Side-chain swaps in an antibody Fv against a putative Halomonas antitoxin

The target was a putative antitoxin component of a Halomonas toxin-antitoxin system (TIGR02293 family), possibly a single domain of it. The site was largely helical, combining acidic, basic and nonpolar side chains with tyrosines near the C-terminus.

Target sequence: MTPQQKQPHPDKNGPSHPEGKISNADADKIWESAIELFGGNEALARDWMNTEAMALDWRKPIDVMVDDPTAVMDLITRVAYGVYT

Starting Fv: VH: DVQLQESGPSLVKPSQTLSLTCSVTGDSITNDFWSWIRKFPGNRLEYMGFVSYNGKTVYNPSLKSRISITRDTSKNQYYLDLNSVTTEDTATYYCANNPGTYWGQGTLVTVSA VL: DIVLTQSPATLSVTPGNSVSLSCRASQSISENLHWYQQKSHESPRLLIKYADFLESGIPSRFSGSGSGTDFTLSINSVETEDFGMYFCQQVRSPSNTFGGGTKLEIK

A model of the two together, with the target as the first chain:
């Protein structure tokens, strides 16, 4: 489960982001929340964000946050309560 | 369209157990997280706890010794049991999902001798 | 336990004016804050999730901001249907608490 490297936050207002739909502020919020979930461990948060989650219909959190960011925030909050771990 | 409805007694004597039912229609209770919240006289809200889609519970620590939240998936209902009530437990009790996009109408429960 | 302090307790406003309602947490909750409205004789209504995500169906005159300990609900050009109670809720595990509420009333 440990991520191998840190991913940069996407630029959702520019053409460099593949989906182009999420603002940088929203993406930063979600990444900050995921990092906090793992006690500041960015590598673990990256691995989690890139792993298919049953609660997201087996989609990756990083893909879901582009079109449904609060679904990812809901999942992070619920994991923090210890419901999915 | 999801709807929630609280039911149970409106009057409970001190030291007894307050028991309420939330009936959910329009969705299965296995698809969400289900909360109990109460509003005291003076408009203060207290989050009491929730039961998750898989039956795991999380309770407000101030109530942890007295509260039980359970469910019956075959009836699509979940329940509140609050033991050893006092007059300080007089409140309007709400059921809601979490985050609270759906709420019941609320039911006033008075604890009085 | 995390305490949420809402201020002011009562806020009087003339319709058409804008207001800001404050919620302060006793320790950092990051962005884990929701805002609700409760009008007389109604159940609470979710307005804002995670500090600044406007819930579907809520008018755009409502907005939220803040992170950490200091949070604000803003209502631009208050309408008569906006009067009532406003509550913040924090959802940072293991705690889940409500603020004491702000009553928004006609001036």
């Amino acid at each position: 489960m440990t991520p191998q490297q840190k991913q940069p936050h996407p630029d959702k207002n520019g053409p460099s982001h593949p989906e182009g739909k999420i603002s940088n502020a929203d993406a930063d919020k979600i990444w900050e929340s995921a990092i906090e979930l793992f006690g500041g461990n960015e590598a673990l948060a990256r691995d989690w964000m890139n792993t298919e989650a049953m609660a997201l219909d087996w989609r990756k959190p990083i893909d879901v946050m582009v079109d449904d960011p609060t679904a990812v925030m809901d999942l992070i909050t619920r994991v923090a309560y210890g419901v999915y771990t | 369209d999801v709807q929630l409805q609280e039911s149970g007694p409106s009057l409970v004597k001190p030291s007894q157990t307050l028991s309420l039912t939330c009936s959910v229609t329009g969705d299965s209770i296995t698809n969400d997280f289900w909360s109990w919240i109460r509003k005291f006289p003076g408009n203060r809200l207290e989050y009491m706890g929730f039961v998750s889609y898989n039956g795991k519970t999380v309770y407000n620590p101030s109530l942890k010794s007295r509260i039980s939240i359970t469910r019956d998936t075959s009836k699509n209902q979940y329940y509140l049991d609050l033991n050893s009530v006092t007059t300080e437990d007089t409140a309007t009790y709400y059921c809601a999902n979490n985050p609270g996009t759906y709420w019941g109408q609320g039911t006033l429960v008075t604890v009085s001798a | 336990d995390i305490v949420l302090t809402q201020s002011p307790a009562t806020l009087s406003v003339t319709p058409g004016n804008s207001v800001s309602l404050s919620c302060r947490a006793s320790q950092s909750i990051s962005e884990n804050l929701h805002w609700y409205q409760q009008k007389s004789h109604e159940s609470p209504r979710l307005l804002i999730k995670y500090a600044d995500f406007l819930e579907s169906g809520i008018p755009s005159r409502f907005s939220g901001s803040g992170s950490g300990t200091d949070f604000t609900l803003s209502i631009n050009s208050v309408e008569t249907e906006d009067f009532g109670m406003y509550f913040c809720q924090q959802v940072r595990s293991p705690s889940n608490t409500f603020g004491g509420g702000t009553k928004l009333e006609i001036k």

Numbering runs sequentially along each chain, without an antibody scheme. Binder residues are labelled heavy-chain or light-chain; all others are the target's. Structures and outcomes alike were computed, and none was confirmed by experiment. Each round modified the baseline, the best design up to that point.

Round 1. Alanine went in place of heavy-chain Pro99 (CDR-H3), which lay against Asp74, and phenylalanine in place of light-chain Val91 (CDR-L3), which touched Thr77 and made a backbone hydrogen bond to Tyr81. The pair was strongly disfavored by the calculation and dropped. No reliable binding mode emerged; the larger ring may have crowded the interface.

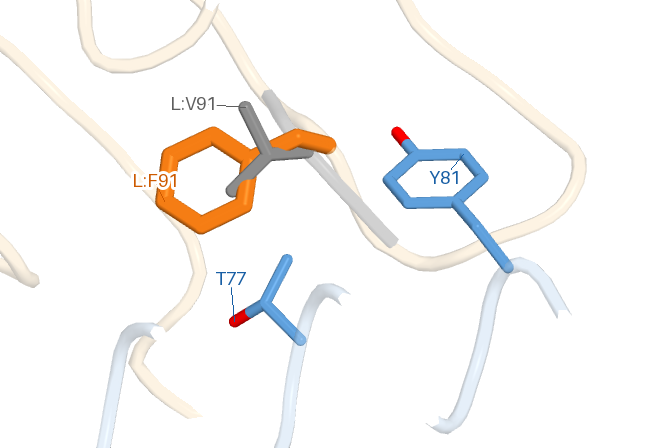
Phenylalanine in place of light-chain Val91, overlaid on the earlier pose near Thr77 and Tyr81, with the old side chain gray, the new one orange and target residues blue. Only one of the repeated predictions is pictured each time, with dashes for its possible hydrogen bonds; the text goes by what most predictions agree on, which may be fewer bonds.

Round 2. Serine was put in place of light-chain Glu31 (CDR-L1), which touched Lys29 close to Glu32, and asparagine in place of light-chain Asp52 (CDR-L2), which paired with Lys29 close to Asp26. Predicted affinity increased greatly, and this became the baseline. Light-chain Ser31 still touched Lys29, light-chain Asn52 hydrogen-bonded to Asp26 and Lys29, and light-chain Tyr50 added bonds to Thr77 and the Met73 backbone. Relieving acid-acid repulsion probably outweighed the lost salt bridge.

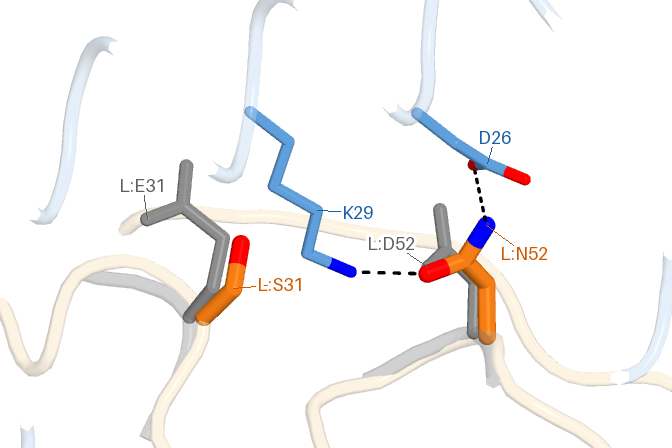
Light-chain Asn52 and Ser31 near Asp26 and Lys29, with the old binder overlaid on the new pose.

Round 3. The swaps were leucine in place of heavy-chain Asn98 (CDR-H3), which had a backbone hydrogen bond with Arg78, and phenylalanine in place of light-chain Asn32 (CDR-L1), which grazed Thr77. The variant came out ahead in the prediction, and both were kept. The leucine rested on Tyr81 and the phenylalanine on Met73, suggesting a gain from covering nonpolar surface.

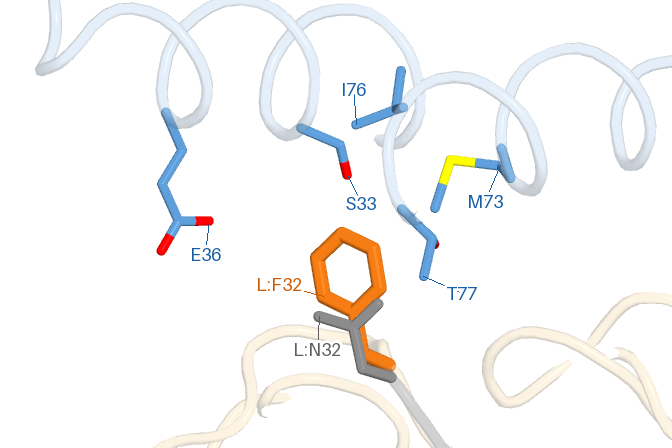
Phenylalanine in place of light-chain Asn32, with Ser33, Met73 and Thr77.

Round 4. Lysine was tried in place of light-chain Phe32, which lay on Met73, and serine in place of light-chain Asn52, which bridged Asp26 and Lys29. Predicted affinity decreased, so the baseline stood. The lysine kept Met73 and hydrogen-bonded to Ser33 and Thr77, but the serine bonded only to Lys29, and heavy-chain Leu98 left Tyr81. The new bonds may not have repaid partial burial of a charge.

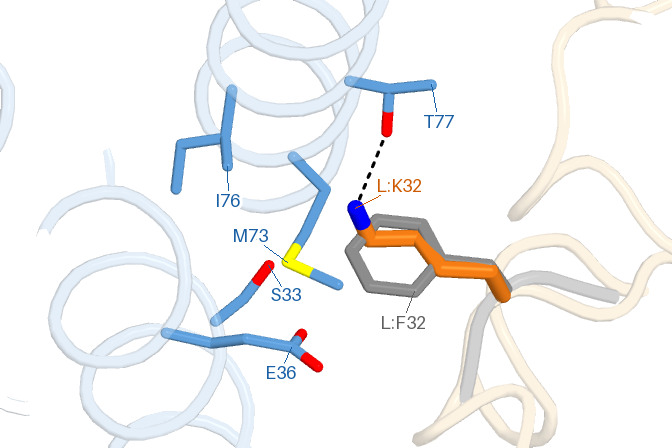
Lysine in place of light-chain Phe32, with Ser33, Met73 and Thr77.

Round 5. Lysine went in place of light-chain Asn52, the partner of Asp26 and Lys29, and threonine in place of light-chain Ser93 (CDR-L3), then only brushing Tyr81. The calculation disfavored the pair, and neither was kept. The lysine formed a salt bridge with Asp26 and the threonine a backbone bond with Tyr81, but light-chain Tyr50 and Phe53 lost their contacts with Lys29. The added positive charge may have pushed Lys29 away.

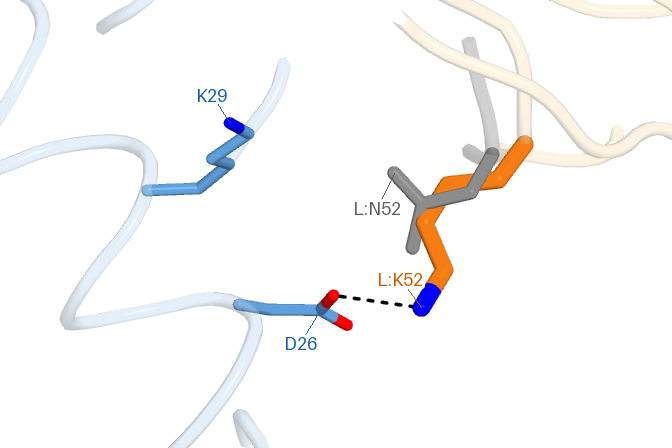
Lysine in place of light-chain Asn52, beside Asp26 and Lys29.

Round 6. The light chain received tryptophan in place of Asn52, leucine in place of Val91 and glutamate in place of Pro94. The first had bonded to Asp26 and Lys29, and the others had contacted Tyr81. This design fell far behind in the prediction and was discarded. The tryptophan bonded to Asp26 but merely leaned on Lys29, and light-chain Tyr50 lost its bond to Met73. Both Tyr81 contacts persisted, leaving the size of the drop poorly explained.

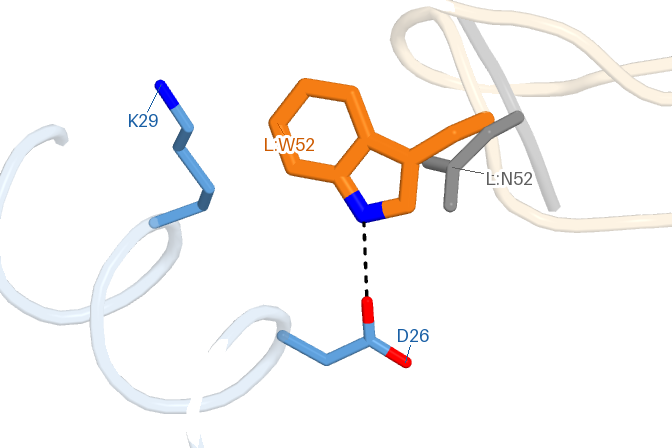
Tryptophan in place of light-chain Asn52, beside Asp26 and Lys29.

Round 7. Aspartate returned in place of light-chain Asn52, the bridge between Asp26 and Lys29, with tyrosine in place of light-chain Asn96 (CDR-L3), which hydrogen-bonded to Tyr81. Predicted affinity decreased sharply, and the baseline was retained. The aspartate again paired with Lys29 while facing Asp26. The tyrosine only pressed against Tyr81, and light-chain Val91 also lost its bond to that residue. Renewed repulsion and missing hydrogen bonds could both have contributed.

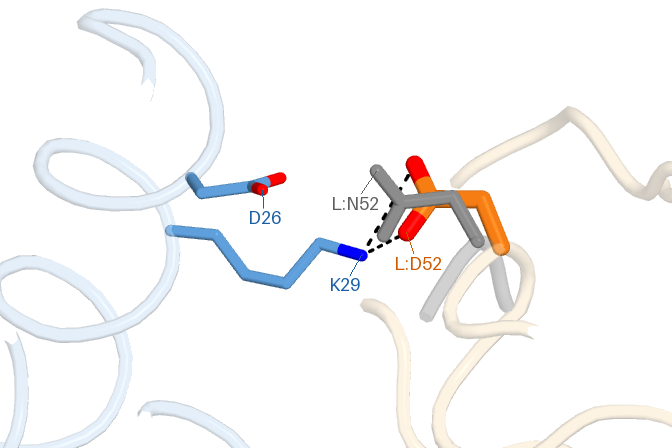
Aspartate in place of light-chain Asn52, beside Asp26 and Lys29.

Round 8. Tryptophan was set in place of heavy-chain Asp32 (CDR-H1), glutamine in place of light-chain Tyr50 (CDR-L2) and arginine in place of light-chain Asn52. The aspartate had paired with Arg78, the tyrosine had engaged Lys29, Thr70, Met73, Asp74 and Thr77, and the asparagine had linked Asp26 and Lys29. The set was heavily disfavored by the calculation and dropped. The complex could not be modelled confidently, perhaps because several anchors went at once.

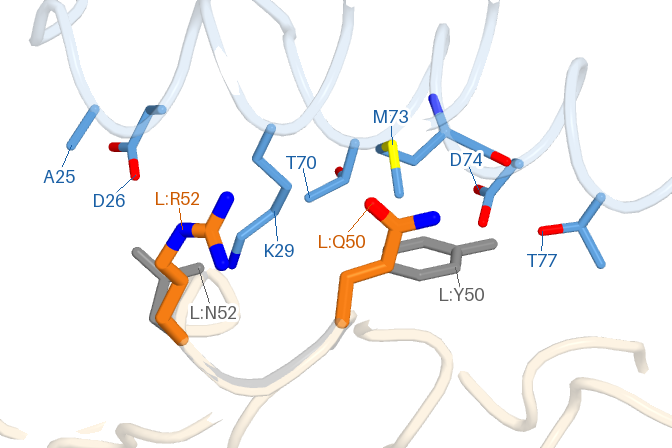
Light-chain Gln50 and Arg52 overlaid on the earlier pose, with Asp26, Lys29, Met73 and Asp74.

Round 9. The swaps were histidine in place of heavy-chain Asp32, which paired with Arg78, arginine in place of heavy-chain Lys56 (CDR-H2), which touched Val83, and tryptophan in place of light-chain Tyr50, the hub around Met73 and Asp74. The variant came out far behind in the prediction and was not kept. Its placement was again uncertain. Histidine lacks the negative charge and tryptophan the hydroxyl, and either loss could have mattered.

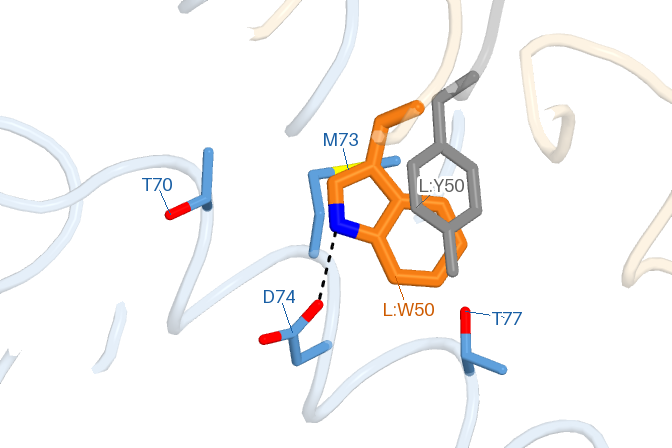
Tryptophan in place of light-chain Tyr50, with Thr70, Met73, Asp74 and Thr77.

Round 10. Tryptophan went in place of heavy-chain Phe33 (CDR-H1), asparagine in place of heavy-chain Ser52 (CDR-H2) and glutamine in place of light-chain Asn96. The phenylalanine had covered Arg78, Val83 and Tyr84, the serine had touched Val83, and the asparagine had bonded to Tyr81. Predicted affinity increased, giving a new baseline. The tryptophan lay against Arg78 and Tyr81, the glutamine kept the Tyr81 bond, and the new asparagine grazed Thr85. Heavy-chain Lys56 now met Thr85, while heavy-chain Val58 and light-chain Pro94 met Tyr84, suggesting a better-seated target tail.

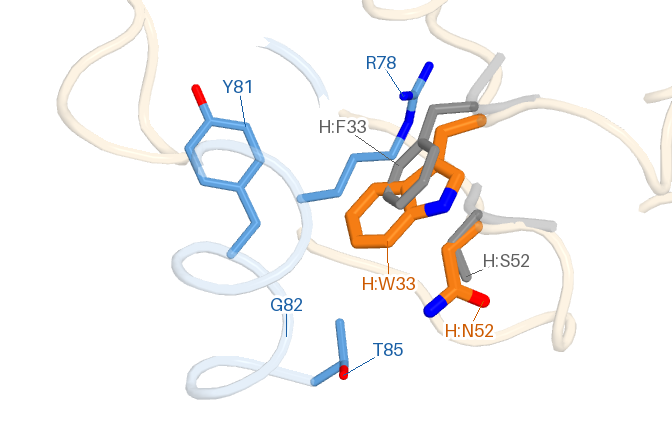
Heavy-chain Trp33 and Asn52 near Arg78, Tyr81 and Thr85, with the old binder overlaid on the new pose.

Round 11. Aspartate was tried in place of heavy-chain Asn52, which grazed Thr85, and proline in place of light-chain Gln96, which bonded to Tyr81. The pair came out behind in the prediction, leaving the baseline unchanged. The aspartate remained peripheral, and heavy-chain Pro99 left Asp74. The new proline touched Tyr81 but had no polar side chain to bond with it, a plausible cost.

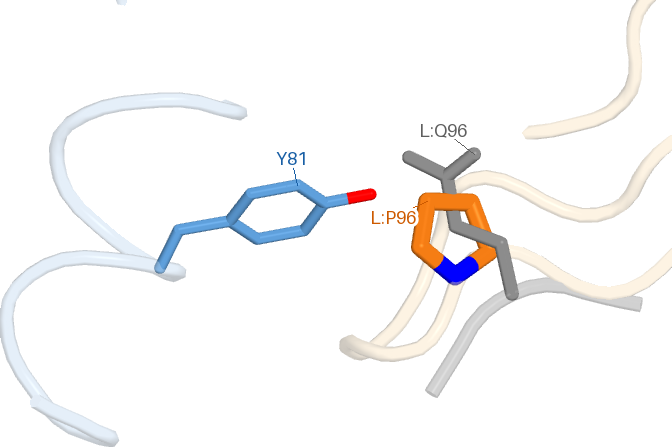
Proline in place of light-chain Gln96, beside Tyr81.

Round 12. Asparagine went in place of heavy-chain Lys56, glycine in place of heavy-chain Val58 and asparagine in place of light-chain Phe32. These had rested on Thr85, on Tyr84, and on Ser33 and Met73, respectively. The calculation disfavored the set, and it was dropped. The heavy-chain replacements only skimmed Thr85, and light-chain Asn32 made no lasting contact. The smaller side chains probably left surface uncovered.

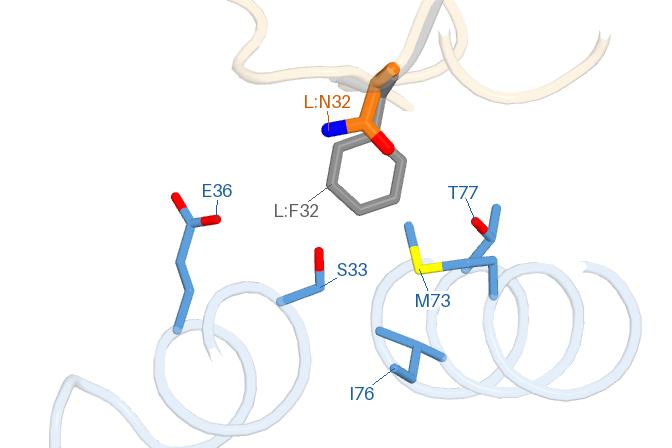
Asparagine in place of light-chain Phe32, with Ser33, Met73 and Thr77.

Round 13. Methionine was put in place of heavy-chain Trp33, histidine in place of light-chain Arg92 and isoleucine in place of light-chain Pro94. The tryptophan had covered Arg78 and Tyr81, the arginine had paired with Glu36, and the proline had touched Tyr81 and Tyr84. Predicted affinity decreased, and the baseline held. Each replacement kept those partners, but the Glu36 salt bridge became a hydrogen bond, and packing elsewhere on Thr70, Asp74 and Tyr84 was lost. Either change might explain the decline.

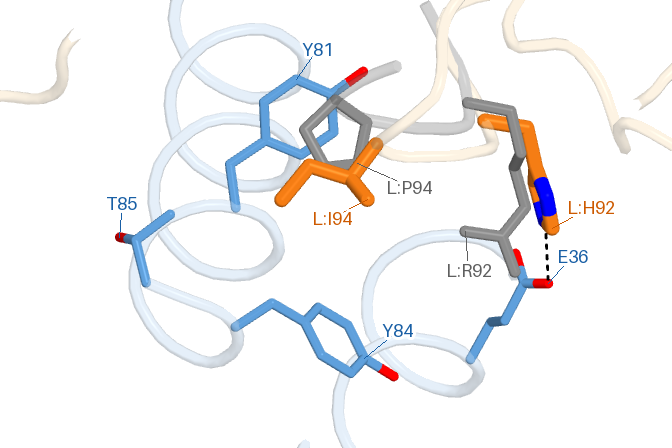
Light-chain Ile94 and His92, with Glu36, Tyr81 and Tyr84.

Round 14. Glutamine went in place of heavy-chain Trp33, which lay on Arg78 and Tyr81, and isoleucine in place of light-chain Pro94, which met Tyr81 and Tyr84. The design fell far behind in the prediction and was set aside. The glutamine reached only Arg78 and the isoleucine only Tyr81. Round 13 had shared the isoleucine and lost less, hinting that heavy-chain position 33 needed nonpolar contact with Tyr81.

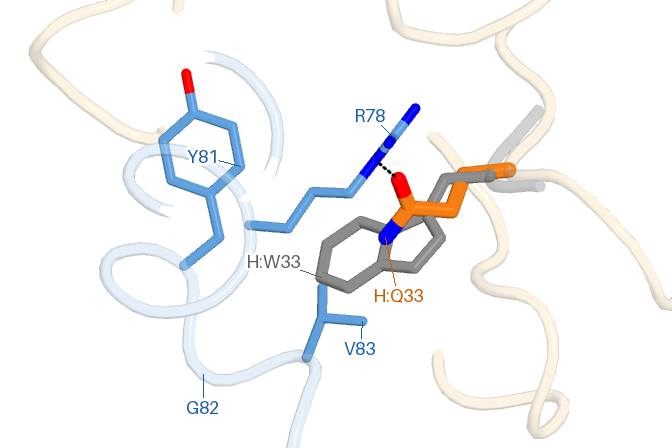
Glutamine in place of heavy-chain Trp33, with Arg78 and Tyr81.

Round 15. The swaps were glutamine in place of heavy-chain Trp33, serine in place of heavy-chain Asn52 and aspartate in place of light-chain Phe32. The rings had covered Arg78, Tyr81, Ser33 and Met73, and the asparagine had grazed Thr85. Predicted affinity decreased greatly, and none was kept. The glutamine touched only Arg78, the serine nothing consistently, and the aspartate scarcely reached Met73. The Fv shifted, and heavy-chain Tyr53 engaged Arg78 as heavy-chain Asp32 lost it. Removing both rings probably loosened the fit.

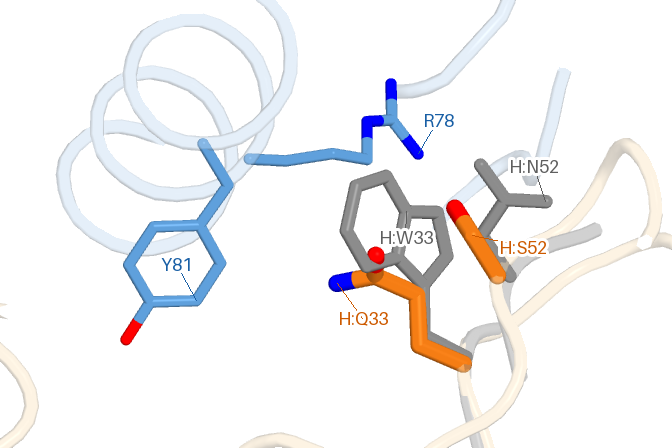
Heavy-chain Gln33 and Ser52 near Arg78 and Tyr81, with the old binder overlaid on the new pose.

Round 16. Isoleucine went in place of heavy-chain Pro99, which lay on Asp74, and glycine in place of light-chain Ser30 (CDR-L1), which hydrogen-bonded to Glu36. Predicted affinity was essentially unchanged, and the baseline stayed. The isoleucine touched Asp74 and Arg78, while the glycine lost Glu36. The effects may have cancelled, or both may have been small.

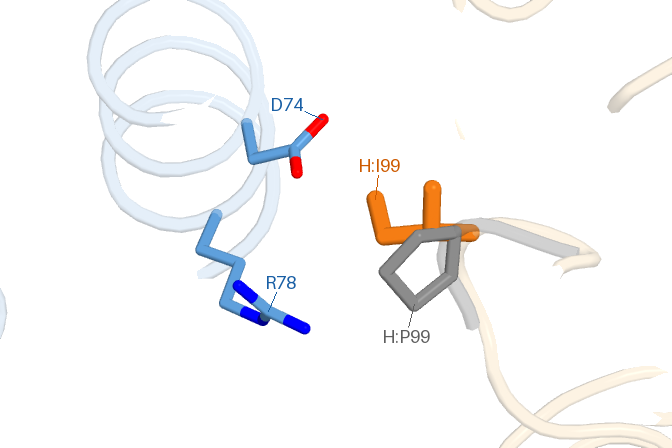
Isoleucine in place of heavy-chain Pro99, with Asp74 and Arg78.

The best design was that of round 10, carrying the swaps from rounds 2, 3 and 10. It came out far ahead of the start in the prediction, with a confidently modelled interface.

Final Fv: VH: DVQLQESGPSLVKPSQTLSLTCSVTGDSITNDWWSWIRKFPGNRLEYMGFVNYNGKTVYNPSLKSRISITRDTSKNQYYLDLNSVTTEDTATYYCANLPGTYWGQGTLVTVSA VL: DIVLTQSPATLSVTPGNSVSLSCRASQSISSFLHWYQQKSHESPRLLIKYANFLESGIPSRFSGSGSGTDFTLSINSVETEDFGMYFCQQVRSPSQTFGGGTKLEIK

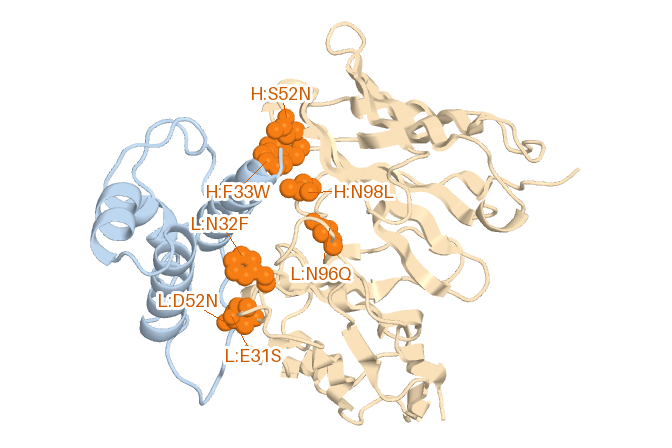
The final complex, with the target pale blue, the binder pale orange and side chains that differ from the start as orange spheres.

Because swaps always came in groups, single-position preferences remained inferences. The predictions favored neutral polar residues near Asp26, Lys29 and Glu32: serine at light-chain 31 and asparagine at light-chain 52, where the amide could bond to both an acid and a base. Around Met73 they favored light-chain Phe32 and the hydrogen-bonding ring of light-chain Tyr50. Tyr81 was best served by packing from heavy-chain Trp33 and Leu98 and an amide at light-chain 96, with heavy-chain Val58 and light-chain Pro94 covering Tyr84. Salt bridges remained from heavy-chain Asp32 to Arg78, light-chain Lys49 to Asp74 and light-chain Arg92 to Glu36.

The calculation disfavored designs with a charged, bulky or shorter residue at light-chain 52, a larger one at light-chain 91, or no amide at light-chain 96. It also disfavored those with polar residues at light-chain 32 or heavy-chain 33, and those that replaced light-chain Tyr50 together with heavy-chain Asp32.